# Editing an antibody Fv against a Pseudomonas cold shock domain-containing protein

The target is a cold shock domain-containing protein from Pseudomonas: MNDLLQGRVAWFDTDQAFGCILGANGVSFLLQGRHLLDPGTPPCRGQVYQFKPVYRKNAWWALQASPLLPLPDELTVGVPDDHPN

The starting Fv, numbered sequentially along its heavy and light chains, is: VH: EVQLVESGGGLVQPGGSLKLSCAASGFTFGDHAMNWVRQAPGKGLEWVARILSDIVDGDTYYADSVKDRFTISRDDSKNTAYLQMNNLKTEDTAVYYCARREKEYKWVFHYWGQGTLVTVSS VL: QTVVTQEPSLTVSPGGTVTLTCGSSTGAVRSRYKANWVQQKPGQAPRGLIGSKFIRLSGTPARFSGSLLGGKAALTLSGVQPEDEAEYYCLLGFVFNNVFGGGTKLTVL

Computed backbone of the complex, before any changes:
């Protein structure tokens, strides 16, 4: 599984460095901060990411994740970029 | 009520080691990242380290000034975070606070301990 | 390495209005950086003041307000009181670290 996928960040909790990307294929991928290639800019909802899909711990994960099309400002999305709870 | 209590500070010579503890109560400790923040006498606040919850493998992050010398850890069964400080330098002299962010809607370091003083001097 | 910059000191008369700013070396301060503010009075531990969505914490007087202004985070005090004399730190959240500004010492004269 060497091909990269694309998806949009569904949510990201910056304090826990943990979130989720909804892949273009409809599959959800878990995202850890350690797997971000550009951790200086926190992921936010709606941002498009490219990543390497890996299956482990009974879930799909997004590794080597990097932004492709950054959003100008999360306020234009109207939804918090924190974990929805 | 949320409480954070630091301990383990003291006087140590340069090159020495100390281990700080942060005993937590009043919340589900295992659900939260924990942070250490320090303040040198007469200076500003400096974030030192963060440890994530086990849901994210307990990943750790460090300020560049302490990387490779300090190790943050946690024991969720004891509701305690730790900071192992090795190869201490005089510039590490500070009050060390443990701190936790407000998780709900504000995302701010709202919960702080009283601090423990570490003095590194010849 | 990200640097968060605040005014080192500001002076304001009682009843006056002052705005503290918080800039980032990475460019404009975006809402995704979750700028938030802590207050520290002499001899005390810091305490949270205003959270990332500019929501005042319980116990924060209404005279404190947060905003984004001209590419910086801003803390505005309107009708400043003598007890507001303190050091104010801006904090930006990044995935791997948290970066405090250098702090602004507010003097009320």
């Amino acid at each position: 599984m060497n091909d990269l996928l694309q998806g949009r960040v569904a949510w990201f909790d910056t304090d826990q460095a943990f979130g989720c990307i909804l892949g273009a294929n409809g599959v959800s991928f878990l995202l850890q901060g350690r797997h971000l290639l550009d951790p200086g800019t926190p992921p936010c909802r709606g941002q498009v990411y490219q990543f390497k899909p890996v299956y482990r711990k009974n879930a799909w994960w997004a590794l080597q994740a990097s932004p492709l099309l950054p959003l100008p400002d999360e306020l234009t999305v109207g939804v918090p970029d924190d974990h929805p709870n | 009520e949320v409480q954070l209590v630091e301990s383990g500070g003291g006087l140590v010579q340069p090159g020495g080691s100390l281990k700080l503890s942060c005993a937590a109560s009043g919340f589900t400790f295992g659900d939260h990242a924990m942070n250490w923040v320090r303040q040198a006498p007469g200076k500003g606040l400096e974030w030192v380290a963060r440890i994530l919850s086990d849901i994210v493998d307990g990943d750790t992050y460090y300020a560049d000034s302490v990387k490779d010398r300090f190790t943050i850890s946690r024991d969720d069964s004891k509701n305690t975070a730790y900071l192992q400080m090795n190869n201490l330098k005089t510039e590490d002299t500070a009050v060390y606070y443990c701190a936790r962010r407000e998780k709900e809607y504000k995302w701010v370091f709202h919960y702080w301990g009283q601090g423990t003083l570490v003095t590194v001097s010849s | 390495q990200t640097v968060v910059t605040q005014e080192p000191s500001l002076t304001v008369s009682p009843g006056g209005t002052v705005t503290l700013t918080c800039g980032s070396s990475t460019g404009a301060v975006r809402s995704r950086y979750k700028a938030n503010w802590v207050q520290q009075k002499p001899g005390q531990a810091p305490r949270g003041l205003i959270g990332s969505k500019f929501i005042r914490l319980s116990g924060t007087p209404a005279r404190f307000s947060g905003s984004l202004l001209g590419g910086k985070a801003a803390l505005t005090l309107s009708g400043v009181q003598p007890e507001d004399e303190a050091e104010y730190y801006c904090l930006l959240g990044f995935v791997f670290n948290n970066v405090f500004g250098g702090g602004t010492k507010l003097t009320v004269l």

All structures and outcomes here are computed, not measured by experiment.

1. What do heavy A33H, R50T, L52H and W107K do together? Predicted binding is reduced. In the parent sequence, the best design so far, heavy Ala33 rests against target Asp15, heavy Leu52 against target Gln16, and heavy Trp107 against target Thr14 and Asp15. The variant cannot be placed reliably, so the fate of these contacts is unknown.

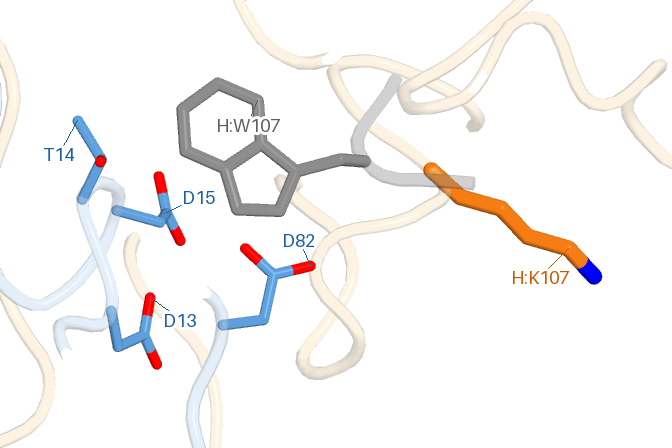
Heavy W107K is overlaid on the parent's pose near target Asp13, Thr14 and Asp15, with the old side chain gray, the new one orange and target residues blue. Each close-up shows one of several predicted models, with close polar atoms joined by dashes; a bond that most other predictions lack is treated as absent in the text.

2. How do heavy D59I and R101I fare with light S31T and R32K? Predicted affinity decreases. Heavy Asp59 and Arg101 form salt bridges with target Arg34 and Asp15, respectively, while light Ser31 and Arg32 hydrogen-bond to target Glu74. The new arrangement is uncertain, but uncharged isoleucine can keep neither bridge.

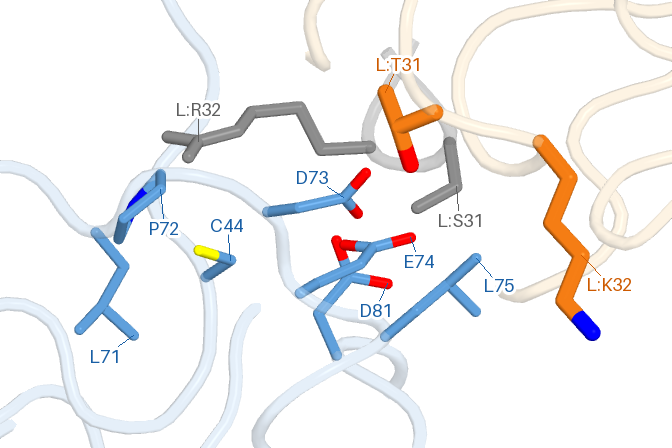
Light R32K and S31T are overlaid on the parent's pose near target Cys44 and Glu74.

3. What follows from heavy L52K and light V95L? The variant is a poorer predicted binder. Light Val95 sits in a nonpolar patch formed by target Phe12, Leu36, Pro39 and Pro42. Leucine may fit it less well, or lysine may be a poor neighbour for target Gln16, but there is no dependable model to tell.

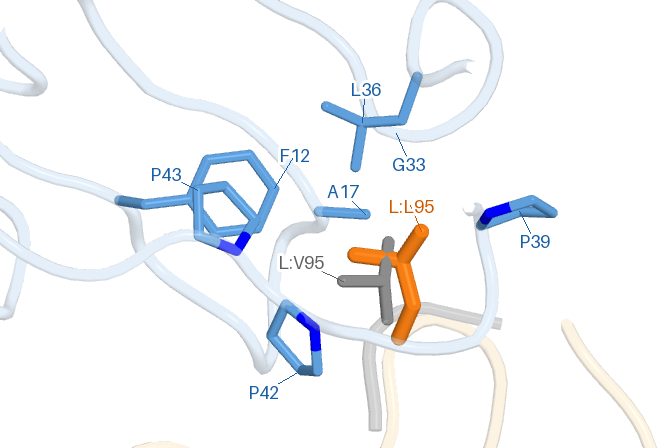
Light V95L is shown with target Phe12, Leu36, Pro39 and Pro42.

4. What about heavy R50Q, S53N and D57E with light G93M? These edits are predicted to impair binding. Heavy Ser53 hydrogen-bonds to target Gln16, while heavy Asp57 bonds to target Gln32 and pairs with target Arg34 and Lys57. Longer side chains could misalign these bonds, although the variant's placement is unresolved.

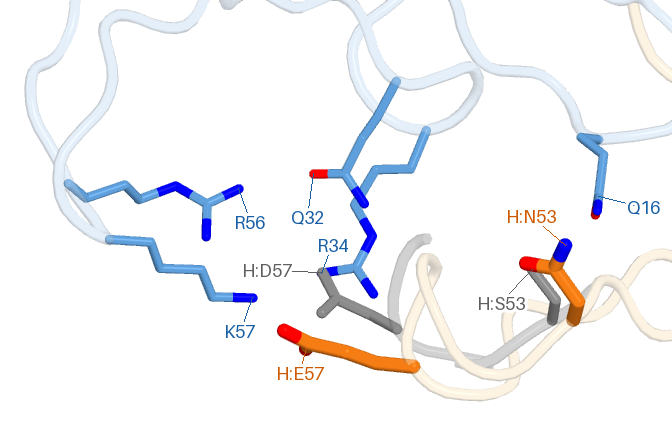
Heavy D57E and S53N are overlaid on the parent's pose near target Gln16, Gln32, Arg34 and Lys57.

5. What happens with heavy K106N and light F96N? Predicted binding is greatly improved, and both edits enter the parent sequence. Heavy position 106 has no lasting target contact before or after, and light Asn96 lies against target Pro39 as phenylalanine does. Elsewhere, light Arg32 gains a hydrogen bond to target Gln47 and light Phe94 meets target Gly40, while heavy Ile55 leaves target Phe18. The benefit may come from neighbouring residues settling differently, and neither edit can be credited alone.

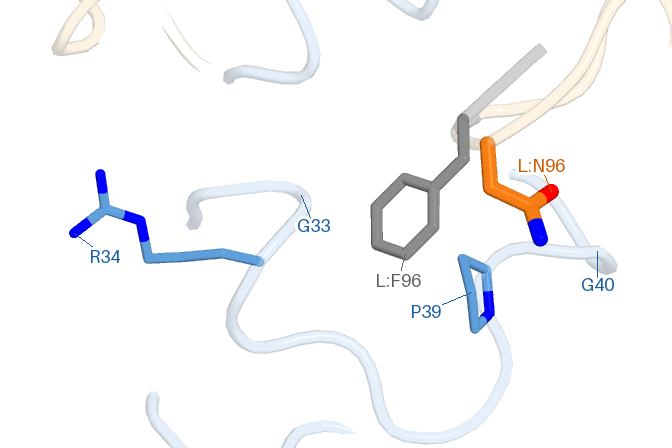
Light F96N is shown with target Pro39 and Gly40.

6. How does the design respond to heavy R101K and light R32G? The modelled interaction gets much weaker. Heavy Lys101 keeps the contact with target Asp15. Light Arg32 lies against target Pro42 and Cys44, hydrogen-bonds to target Gln47 and pairs with target Asp73, whereas glycine only grazes the first two. Losing that long, charged side chain is the likelier cause.

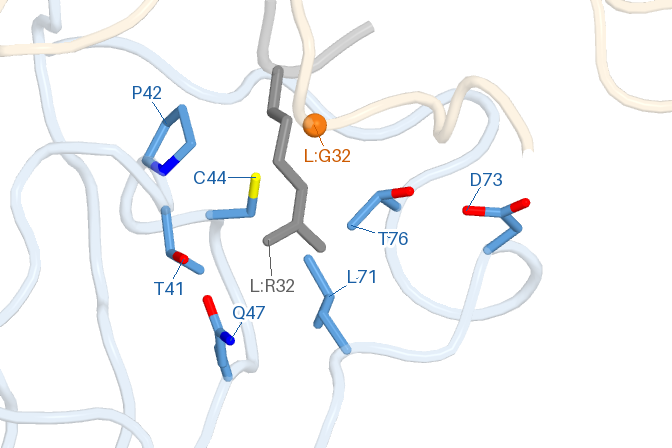
Light R32G is shown with target Pro42, Cys44, Gln47 and Asp73.

7. What do heavy G30S and light G93V bring? Predicted binding is essentially unchanged, and the parent sequence stays. Heavy position 30 makes no consistent contact with either residue, and light Val93, like glycine, only brushes target Thr14 and Pro42.

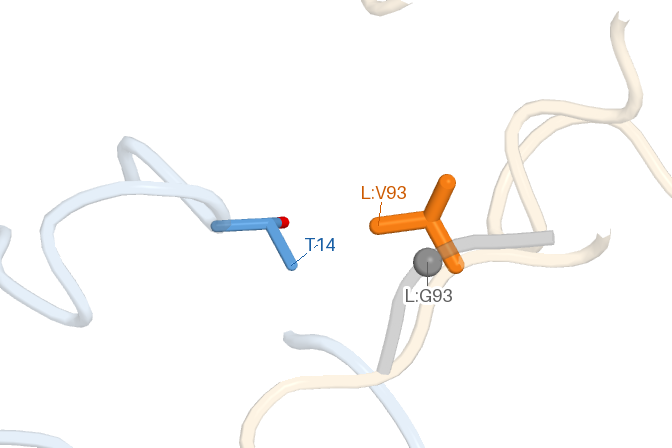
Light G93V is shown with target Thr14.

8. What results from heavy D31Y and D59F with light R32W and V95L? Predicted affinity decreases sharply. No trustworthy pose emerges, but aromatic rings cannot reproduce the salt bridges from heavy Asp59 to target Arg34 and from light Arg32 to target Asp73. Backbone hydrogen bonds from heavy Asp31 to target Gln16 and from light Val95 to target Pro39 may also suffer.

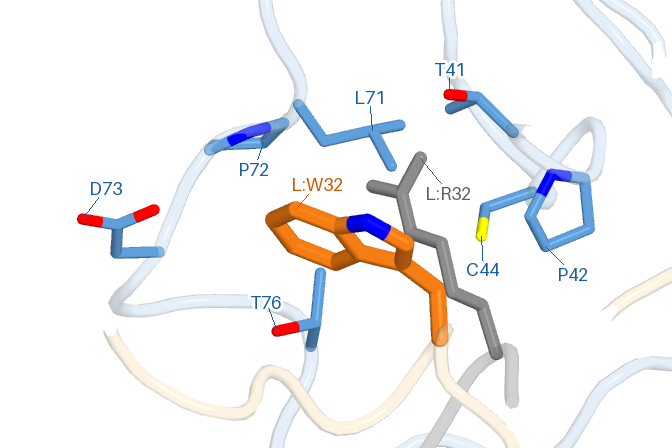
Light R32W is shown with target Pro42, Cys44 and Asp73.

9. What is the effect of heavy R101K, E104G, Y105I and W107K, all in CDR-H3? The variant is a better predicted binder and becomes the parent sequence. Where heavy Trp107 leans on target Asp13 and Asp15, lysine forms a salt bridge with Asp13. Heavy Lys101 stays against target Asp15, and heavy positions 104 and 105 still have no stable contact. A positive charge plausibly suits this acidic stretch, but W107K is not tested alone, and its presence in trial 1 shows that it guarantees no gain.

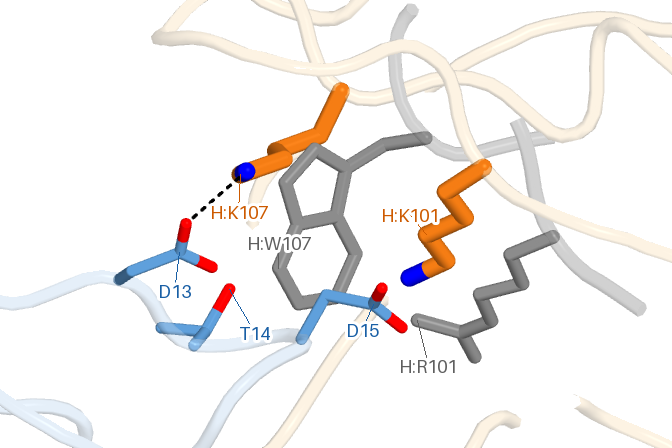
Heavy W107K and R101K are shown with target Asp13, Thr14 and Asp15.

10. How do heavy D59Q and K101H combine with light R32K and F94L? Predicted binding is greatly reduced. Glutamine lacks the charge that pairs heavy Asp59 with target Arg34. In this parent sequence, light Arg32 bridges to target Glu74 and light Phe94 touches target Gly40. With the variant's position uncertain, the loss cannot be apportioned.

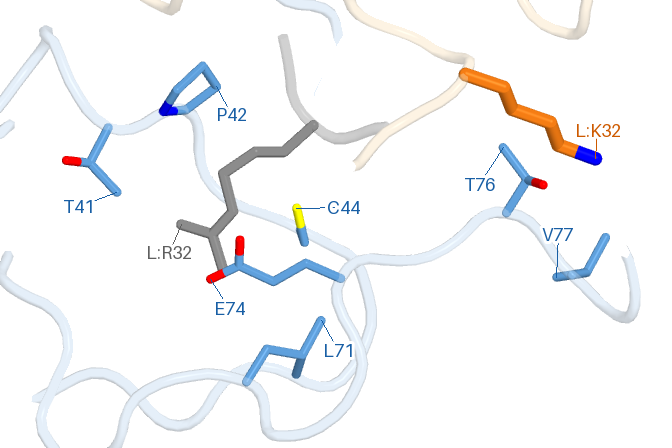
Light R32K is overlaid on the parent's pose near target Thr41, Cys44 and Glu74.

11. What comes of light R30H and G93V? Predicted affinity stays about level, and neither edit is kept. Light position 30 trades a salt bridge with target Glu74 for contact with target Asp73, while light Val93 remains marginal. That bridge appears dispensable here.

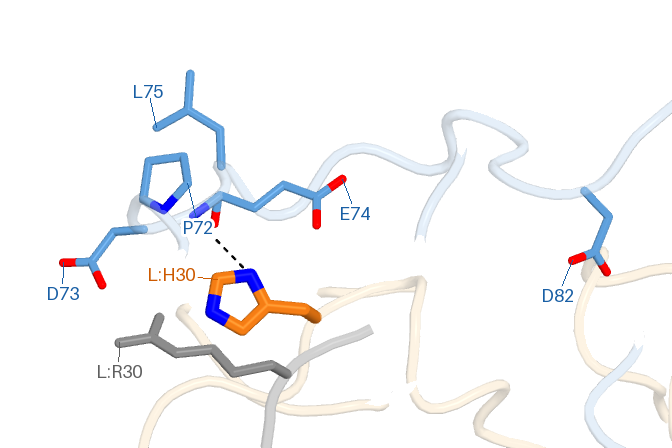
Light R30H is shown with target Asp73 and Glu74.

12. What if the edits are heavy A33E and V56M? They are predicted to impair binding severely. Heavy Glu33 puts a negative charge beside target Asp15, where alanine fits closely, so repulsion is likely. Heavy Met56 also loses valine's contact with target Phe18, and the binder shifts.

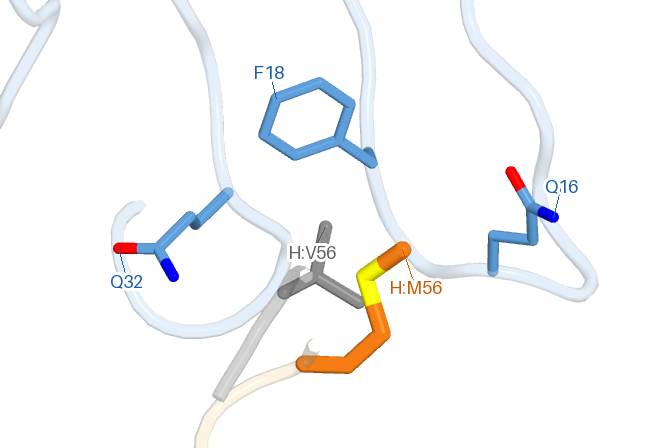
Heavy V56M is shown with target Gln16, Phe18 and Gln32.

13. Where do heavy S53N and V56Y with light S31A and R32G lead? The result is a far poorer predicted binder. Heavy Tyr56 still reaches target Phe18, but heavy Asn53 loses serine's hydrogen bonds to target Gln16, and light Gly32 gives up the bridge to target Glu74. The binder moves, and new salt bridges elsewhere apparently fail to compensate.

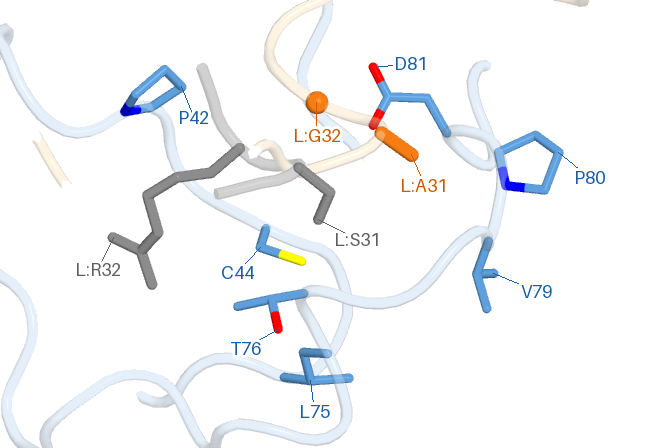
Light R32G and S31A are shown with target Pro42, Cys44, Val79 and Asp81.

14. What do heavy K101H and K107F do? The modelled interaction gets far weaker. Heavy His101 still touches target Asp15, but heavy Phe107 only skims the acidic stretch, and the pose changes. Losing the salt bridge to target Asp13, and positive charge more generally, is a plausible cause.

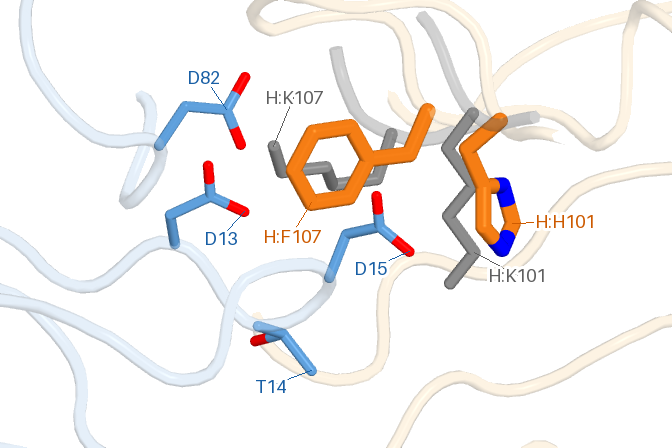
Heavy K107F and K101H are shown with target Asp13, Thr14 and Asp15.

15. How does heavy K107S fare alongside light V95L? Predicted affinity decreases steeply. Heavy Ser107 loses the link to target Asp13. As the binder shifts, light Leu95 loses valine's contacts with target Phe12, Leu36 and Pro42 and its backbone bond to target Pro39. Either edit could be responsible, and a larger nonpolar residue evidently need not pack better.

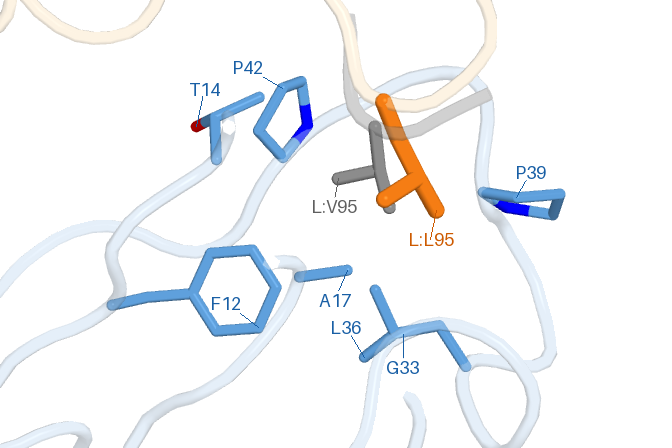
Light V95L is shown with target Phe12, Ala17, Leu36, Pro39 and Pro42.

16. What happens when CDR-H2 takes heavy R50Y, L52G, S53Y and V56L? Predicted binding is strongly reduced. The original residues together cover target Asp15 through Phe18, with hydrogen bonds from heavy Arg50 and Ser53. Adding rings and removing the side chain of heavy Leu52 may spoil that fit, though no reliable structure confirms it.

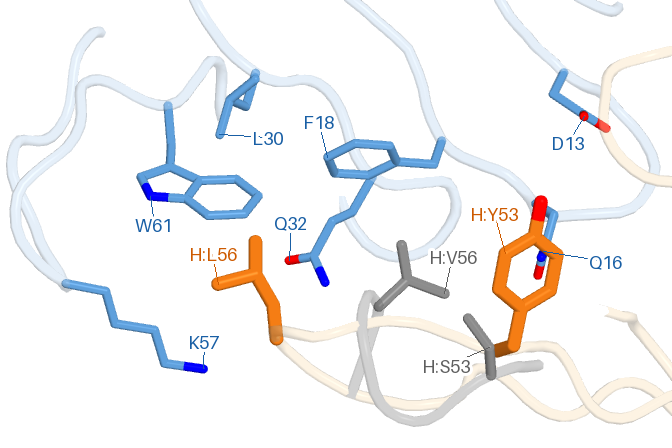
Heavy V56L and S53Y are overlaid on the parent's pose near target Gln16 and Phe18.

17. What follows from heavy S53D and light S31N? The modelled interaction gets weaker. Light Asn31 gains a backbone hydrogen bond to target Glu74, but heavy Asp53 scarcely reaches target Gln16, and heavy Asp31 loses its bond there too. The losses around Gln16 seem to outweigh the gains.

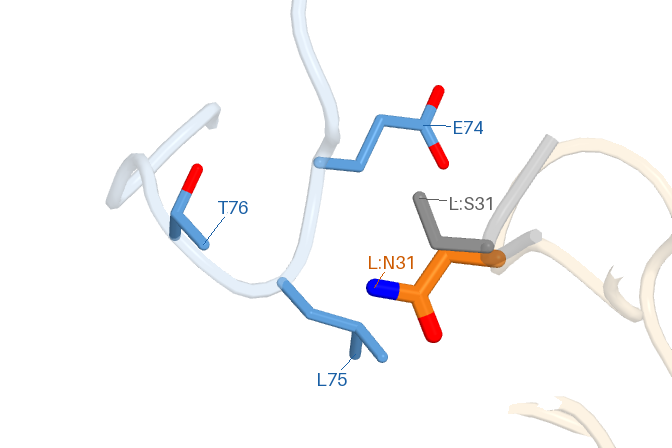
Light S31N is shown with target Glu74, Leu75 and Thr76.

18. What about heavy H32F with light R32G? The pair is predicted to impair binding. Heavy position 32 only grazes target Gln16 before and after. Light Gly32 loses arginine's bridge to target Glu74 and close contact with target Thr41 and Cys44, and the binder shifts, which points to the light edit as the likelier cause.

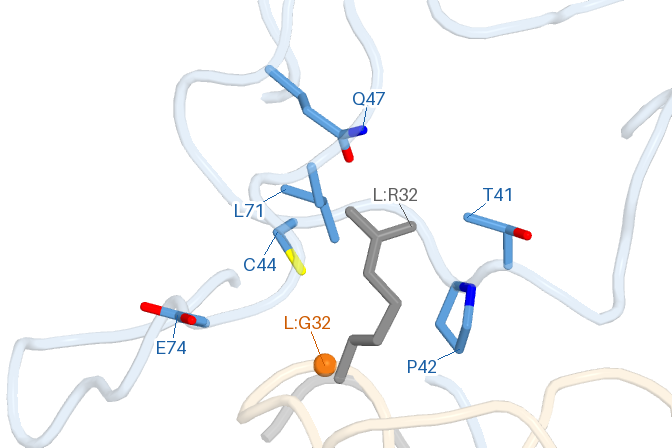
Light R32G is shown with target Thr41, Cys44 and Glu74.

The best design overall comes from trial 9 and carries heavy R101K, E104G, Y105I, K106N and W107K with light F96N. It is a far better predicted binder than the start, and its interface is modelled with moderate confidence. Its sequence is: VH: EVQLVESGGGLVQPGGSLKLSCAASGFTFGDHAMNWVRQAPGKGLEWVARILSDIVDGDTYYADSVKDRFTISRDDSKNTAYLQMNNLKTEDTAVYYCARKEKGINKVFHYWGQGTLVTVSS VL: QTVVTQEPSLTVSPGGTVTLTCGSSTGAVRSRYKANWVQQKPGQAPRGLIGSKFIRLSGTPARFSGSLLGGKAALTLSGVQPEDEAEYYCLLGFVNNNVFGGGTKLTVL

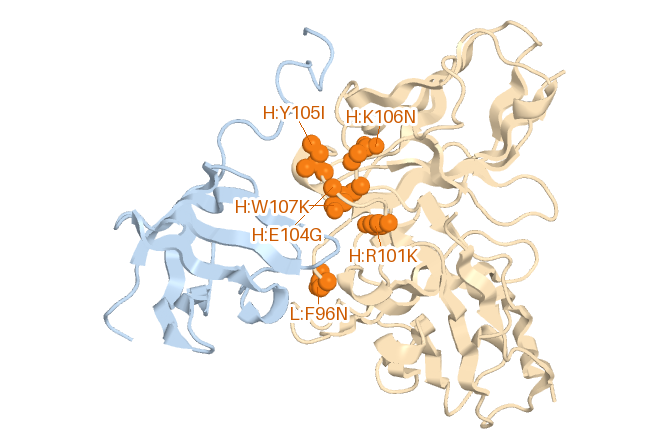
The whole final complex shows the target in pale blue, the binder in pale orange and the side chains that differ from the start as orange spheres.

On the heavy chain, the predictions favor positive charge facing target Asp13 and Asp15, supplied by Lys107 and Lys101, with a small, neutral Ala33 nearby. They favor compact heavy Ser53 for hydrogen bonds to target Gln16, nonpolar heavy Leu52 and Val56 along target Gln16 to Phe18, and acidic heavy Asp57 and Asp59 opposite target Arg34. On the light chain, they favor Val95 in the nonpolar patch around target Phe12 and Pro39, and the long, positive light Arg32 reaching past target Cys44 to Glu74. Heavy Asn106 and light Asn96 are favored as a pair, though their own contacts do not explain why.

The predictions argue against an acid at heavy position 33, a larger residue at heavy 53, loss of charge at heavy 59 or 107, leucine at light 95, and replacement of light Arg32. Heavy position 30 and light positions 30 and 93 appear more tolerant. Because every trial combines edits, each preference at a single position remains an inference.